Student: What surface does this minibinder cover on its target, a GAE domain-containing protein from Actinomycetota?

Tutor: It lies across a largely hydrophobic patch, pairing its own strands with a target strand on either side. Charged residues line the rim. All structures and binding outcomes here are computed, and none is measured.

Student: The target sequence is: MLAITEDAAAAIESIVSSSGLPAGAGLRITQELNMEAEGKARTDLRLSLVESAEAGDQVLEGTQIFLEPEAAEFLDNKLLDADVEGEEVRFSLDVQAESL

The starting binder is: SIEELKERIRRMKEELEEEMRRFADDTGGEYVKMYFDLDELRGFTIVADFARLFLAKMKKMYEKFSEEDKKRFERIKEKHREIVEMERELRALQ

In silico complex, binder last:
């Protein structure tokens, strides 16, 4: 399961609170497959602010984070962190210490 | 100027992304881009650090790299540091 830091949870709460979106809103993470110029497929992770979770999303307990099923699998051993300095929120993704 | 700094950051990020993709291909590593699809949200500048996962994964492979590949990895790390610093410099000007 994706782990999140307290800083990331707080940053997301602030962002969602400031958005003017309804009470079910959150940050949705999706996985996209992109084709590169040489025909190679690349996987991107897209972070979006949404009004509600989609059907089938994993909702992380106690958070406003929604994971598309494919993204949830990729993120199973990952850590979402955020660094806040003034008006900048910098999200980063790392590996969990106990990942297999 | 602010516009010059923005354009320079954009170019450096594009160049670094291509370097990371090629390095991952050459070494058998993995690159996964992370991005936020909103430009700006009321009072916040939101940045996805596109290199952190890549750097963490490559660090696990570092001891097995050739000396040439170690140099390439260190250069990538330095470029990433420079971009992060430039992004913060840009924010300070705004």
């Amino acid at each position: 399961m994706l782990a999140i830091t307290e800083d990331a949870a707080a940053a997301i709460e602030s962002i969602v609170s400031s958005s003017g979106l309804p009470a079910g809103a959150g940050l949705r993470i999706t996985q996209e497959l992109n084709m590169e110029a040489e025909g190679k497929a690349r996987t991107d992770l897209r972070l979006s602010l949404v009004e509600s979770a989609e059907a089938g999303d994993q909702v992380l307990e106690g958070t406003q984070i929604f994971l598309e099923p494919e993204a949830a699998e990729f993120l199973d051993n990952k850590l979402l962190d955020a660094d806040v300095e003034g008006e900048e929120v910098r999200f980063s993704l790392d590996v969990q210490a106990e990942s297999l | 100027s602010i516009e010059e700094l923005k354009e320079r950051i954009r170019r450096m990020k594009e160049e670094l992304e291509e370097e990371m993709r090629r390095f991952a291909d050459d070494t058998g590593g993995e690159y996964v881009k992370m991005y936020f699809d909103l430009d700006e949200l009321r009072g916040f500048t939101i940045v996805a650090d596109f290199a952190r996962l890549f750097l963490a994964k490559m660090k696990k492979m570092y001891e097995k790299f050739s000396e040439e590949d170690k140099k390439r990895f260190e250069r990538i790390k330095e470029k990433h540091r420079e971009i992060v610093e430039m992004e913060r410099e840009l924010r300070a000007l705004q």

Each step mutates the baseline, the best design so far. What does A56K do?

Tutor: Binder Ala56, in the second helix, only grazes target Asp94. Predicted binding is unchanged. Lysine forms a salt bridge with Asp94, but binder Phe44 loses its packing, perhaps cancelling the gain.

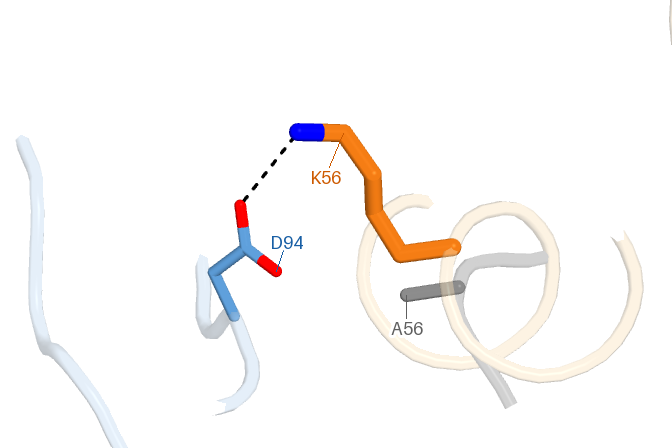
A56K beside target Asp94, with the old side chain gray, the new one orange and target residues blue. The close-ups each come from a single predicted structure, whose polar contacts are dashed; some don't hold up in repeat predictions, and the text doesn't count them.

Student: And L41Y?

Tutor: The binder's loop residue Leu41 rests on target Ile15, Ser19 and Leu49. Predicted binding stays about level. Tyrosine gives up Ile15 and hydrogen-bonds to the Ser19 backbone, apparently an even trade.

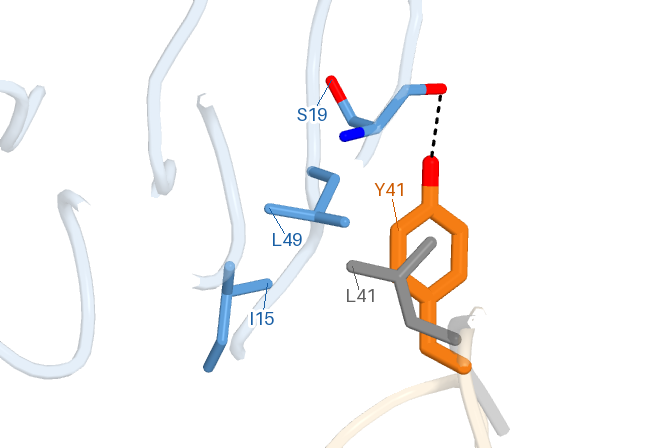
L41Y with target Ile15, Ser19 and Leu49.

Student: What about L38F, in the same loop?

Tutor: Binder Leu38 hardly reaches target Leu49. With this mutation, predicted binding is stronger. Phenylalanine packs against target Ile15, Leu27, Ser48 and Leu49, probably filling a hydrophobic hollow that leucine leaves open. Phe38 joins the baseline.

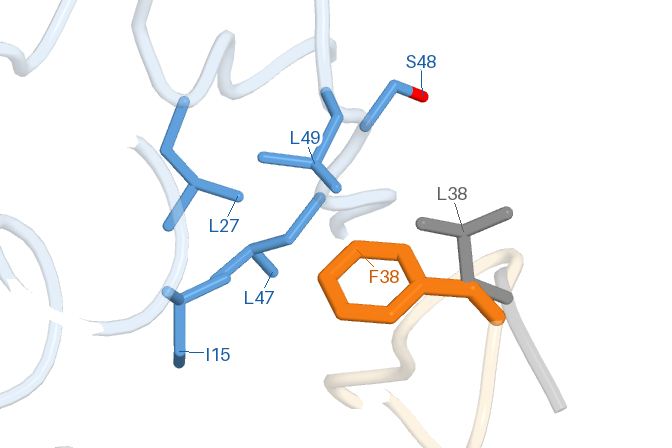
L38F among target Ile15, Leu27, Leu47, Ser48 and Leu49.

Student: How does M34P fare?

Tutor: Met34, on the binder's first strand, contacts target Leu45, Leu47, Phe91, Ser92 and Leu93. Predicted binding becomes much weaker. Proline merely brushes Leu45, so the likely cost is lost hydrophobic packing, perhaps with a distorted strand as well.

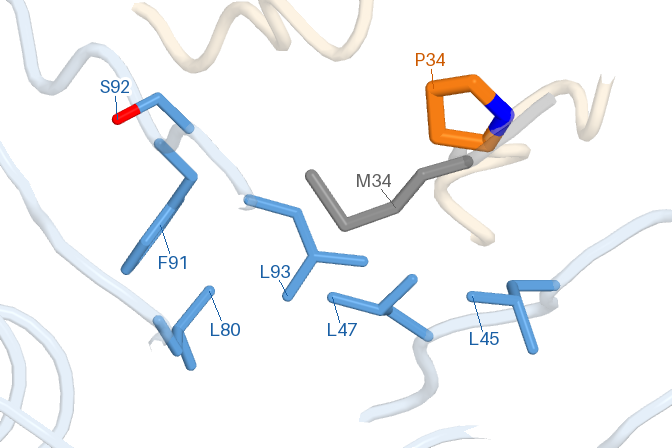
M34P with target Leu45, Leu47, Leu80, Phe91, Ser92 and Leu93.

Student: What happens with D49F?

Tutor: Asp49, on the binder's second strand, lies against target Arg90 and Ser92 and makes a backbone hydrogen bond with Phe91. The mutation leaves predicted binding far weaker, with no reliable bound arrangement. A bulky ring may not suit these polar neighbors.

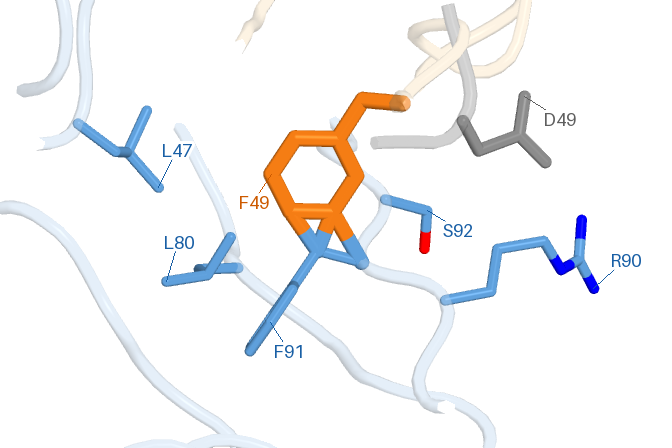
D49F with target Leu47, Leu80, Arg90, Phe91 and Ser92.

Student: And D49Y?

Tutor: It replaces the same aspartate beside target Arg90 and Ser92. Predicted binding is again far weaker, and the binder's placement is uncertain. A hydroxyl does not rescue the ring, suggesting that small size, negative charge or both matter here.

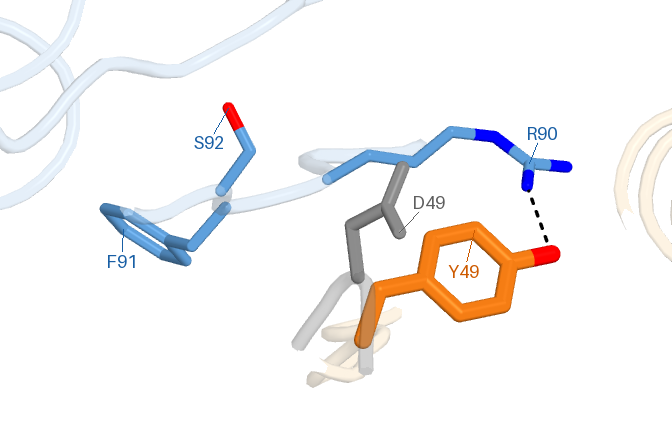
D49Y with target Arg90, Phe91 and Ser92.

Student: What about E30R together with A56L?

Tutor: The binder's loop residue Glu30 skims target Phe74, and its Ala56 skims Asp94. The pair gives much weaker predicted binding. There is no trustworthy complex to explain why, and neither mutation can be blamed alone.

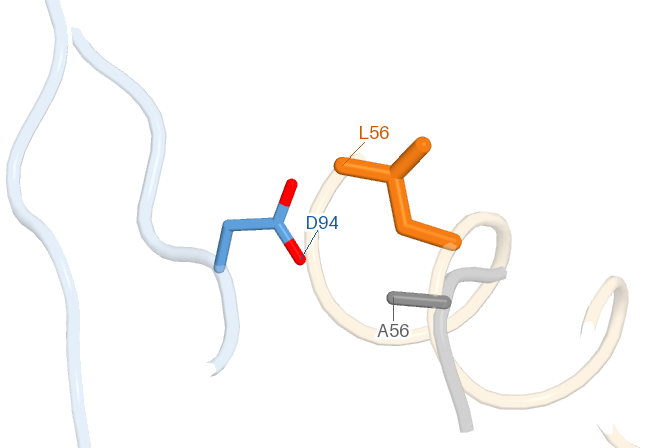
A56L near target Asp94, with the variant laid onto the earlier design's pose.

Student: What does R52E do?

Tutor: Arg52, in the binder's second helix, forms salt bridges with target Asp81 and Asp94 and a hydrogen bond with Ser92. Predicted binding weakens sharply, leaving no dependable pose. Glutamate is probably repelled by the aspartates that attract arginine.

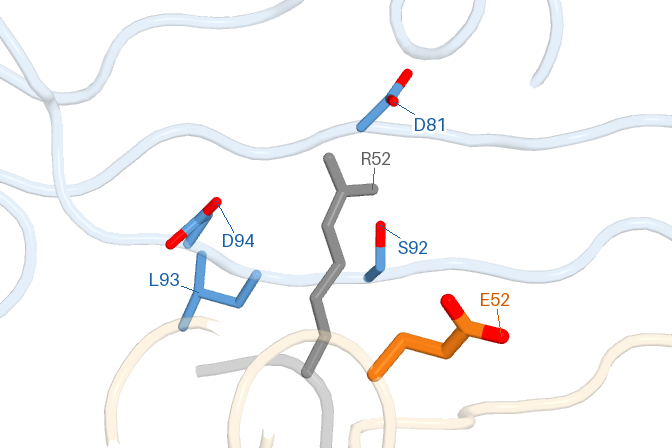
R52E with target Asp81, Ser92, Leu93 and Asp94.

Student: And R42S?

Tutor: Binder Arg42 sits in a loop against target Ser18. There is no real change in predicted binding. Serine nearly loses that contact, which therefore seems to contribute little.

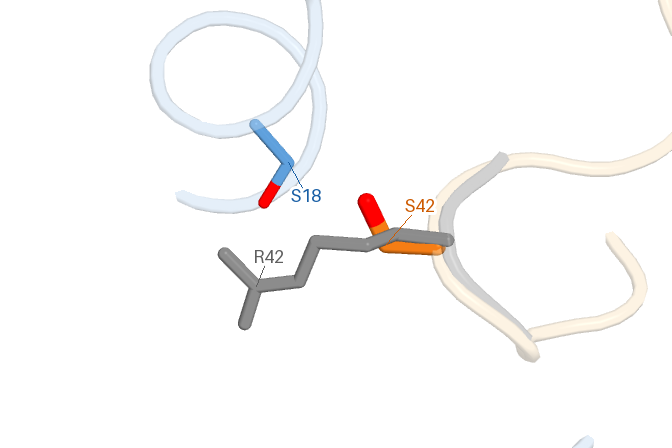
R42S beside target Ser18.

Student: How about I46V with E87R?

Tutor: Ile46, on the binder's second strand, packs against target Ile15 and Phe91. Glu87, in its third helix, forms a salt bridge with target Arg90. Together the mutations yield stronger predicted binding, and both are carried forward.

Valine keeps the same partners, while arginine lies against target Glu85 and Arg90, despite the latter's like charge. Binder Asp49 also gains a backbone hydrogen bond with target Leu93. The strand may seat better, but the credit cannot be divided.

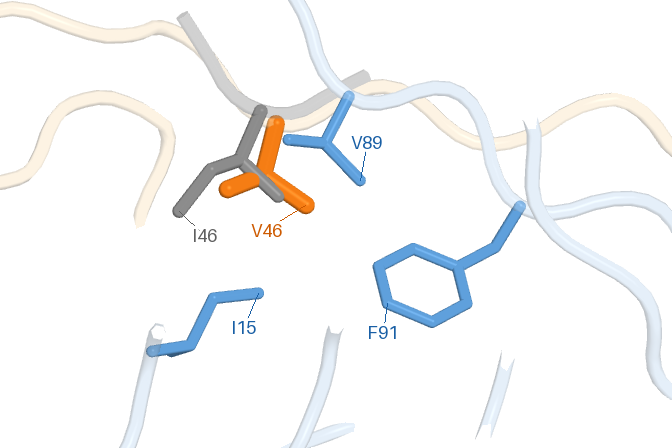
I46V with target Ile15, Val89 and Phe91.

Student: What comes of F38Y?

Tutor: Binder Phe38 nestles among target Ile15, Leu27, Ser48 and Leu49. Predicted binding turns out far weaker. Tyrosine holds no consistent contact with the target, probably because the hollow lacks room or a hydrogen-bond partner for its hydroxyl.

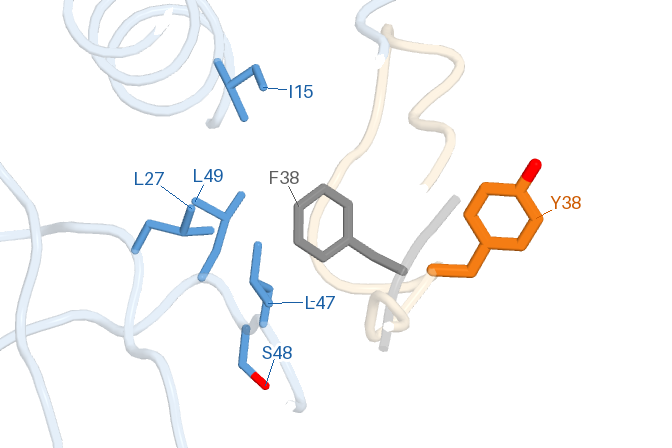
F38Y among target Ile15, Leu27, Leu47, Ser48 and Leu49.

Student: And R91K?

Tutor: In the baseline, Arg91 of the binder's third helix forms a salt bridge with target Asp83. Lysine makes predicted binding stronger and is kept. It forms the same bridge, so the contacts do not explain the gain.

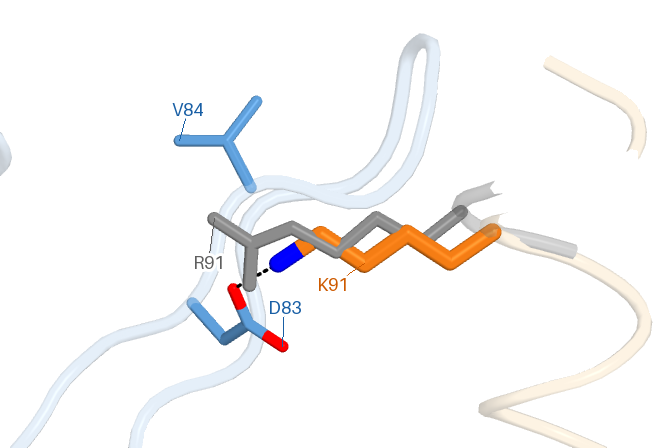
R91K with target Asp83 and Val84.

Student: What about T45E?

Tutor: Thr45, on the binder's second strand, pairs through its backbone with target Glu87 and Val89. Predicted binding is weaker. The pairing survives, but the new glutamate sits near target Glu88, so repulsion is a likely cause.

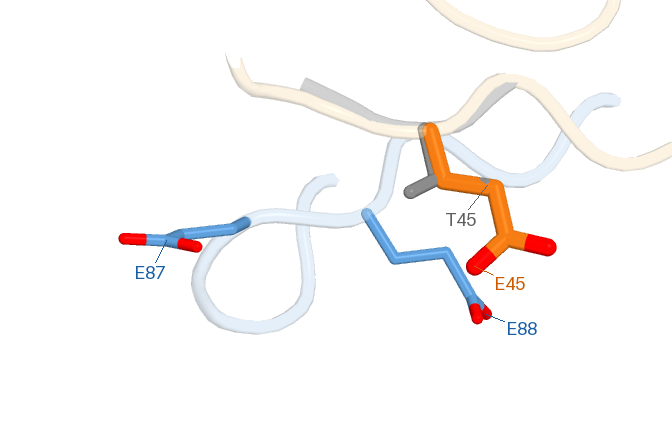
T45E with target Glu87 and Glu88.

Student: How does D37E turn out?

Tutor: Binder Asp37, just past the first strand, has a salt bridge with target Arg46, a hydrogen bond with Ser48 and a backbone bond with Leu47. The result is weaker predicted binding. Glutamate keeps Arg46 and Leu47 but loses Ser48, suggesting that it is too long to serve all these partners.

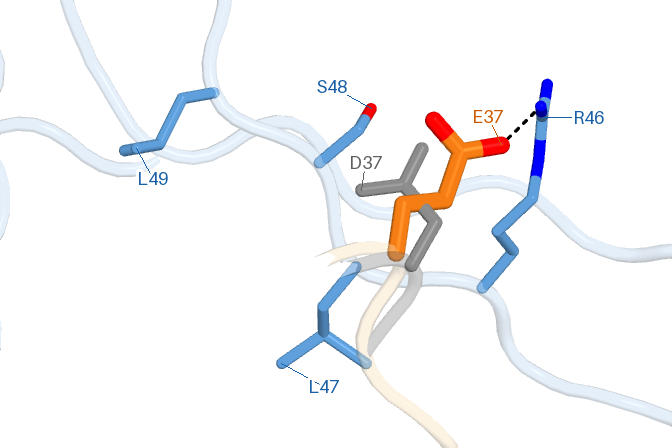
D37E with target Arg46, Leu47, Ser48 and Leu49.

Student: And L53Y?

Tutor: Leu53, in the binder's second helix, touches target Phe74, Lys78, Leu93 and Asp94. Predicted binding holds about steady. Tyrosine exchanges Phe74 for Val95 and keeps the backbone bond to Leu93, so this site seems to accept either large side chain.

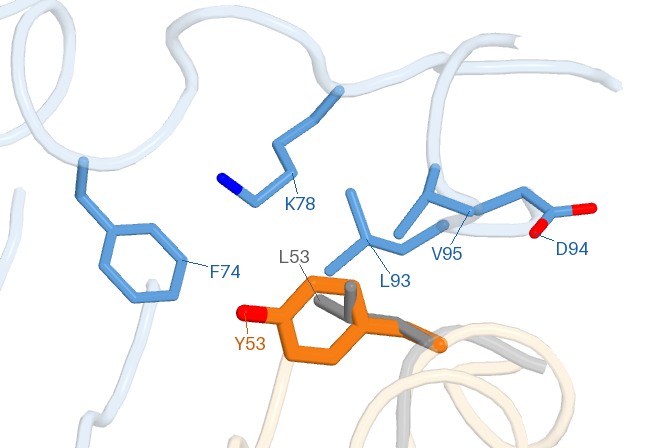
L53Y with target Phe74, Lys78, Leu93, Asp94 and Val95.

Student: What about K6R with L41P?

Tutor: Lys6, in the binder's first helix, has no lasting target contact, while its Leu41 now touches Ile15. Predicted binding comes out weaker. Arg6 also stays clear, and Pro41 touches target Ile15 and Ser18, but binder Asp37 loses its hydrogen bond to Ser48. Proline may reshape the loop, though this step does not isolate it.

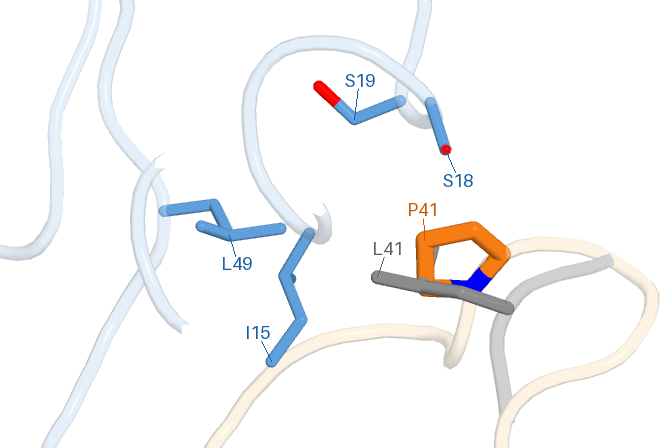
L41P with target Ile15, Ser18, Ser19 and Leu49.

Student: And M34V?

Tutor: Binder Met34 now packs against target Leu45, Leu47 and Leu93. Valine makes predicted binding much weaker, and only grazes Leu45 and Leu47. Since valine suits strands yet fails like proline, methionine's reach is probably what counts.

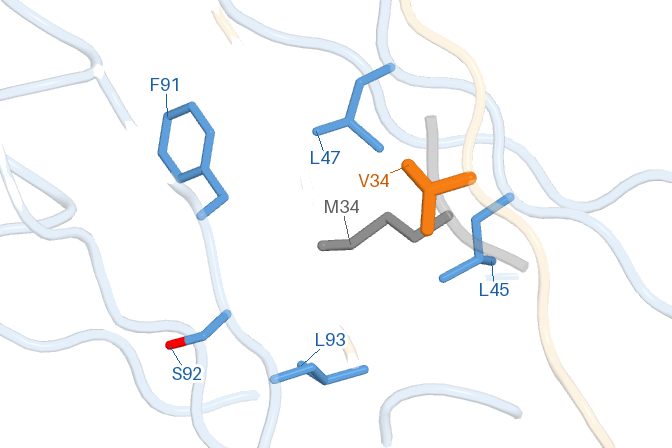
M34V with target Leu45, Leu47, Phe91, Ser92 and Leu93.

Student: Which design is best overall?

Tutor: The one carrying L38F, I46V, E87R and R91K. Its predicted binding is far stronger than the starting design's, and its interface is modelled with confidence.

Its sequence is: SIEELKERIRRMKEELEEEMRRFADDTGGEYVKMYFDFDELRGFTVVADFARLFLAKMKKMYEKFSEEDKKRFERIKEKHREIVEMRRELKALQ

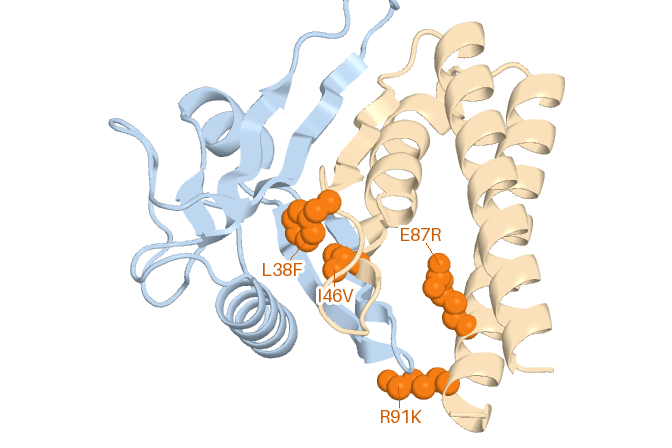
The final complex, with the target pale blue, the binder pale orange and side chains that differ from the start as orange spheres.

Student: So what does this target want from a binder?

Tutor: The predictions favor binder strands that pair along target Ala41 to Leu47 and Glu87 to Leu93, with hydrophobic side chains between them. Binder position 34 wants methionine's reach toward target Leu45, Leu47 and Leu93, and position 38 wants phenylalanine against Ile15, Leu27 and Leu49. Binder Phe36 and Val46 cover target Phe91.

At the rim, they favor binder Asp37 beside target Arg46 and Ser48, Asp49 beside Arg90, Arg52 near Asp94, and Lys91 facing Asp83. Binder Arg87, favored only together with Val46, ends up forming salt bridges with target Glu85 and Glu88. Binder positions 41, 42, 53 and 56 each tolerate a substitution without gain.

The predictions argue against proline or valine at binder position 34, tyrosine at 38, aromatic rings at 49, and glutamate at 37, 45 or 52.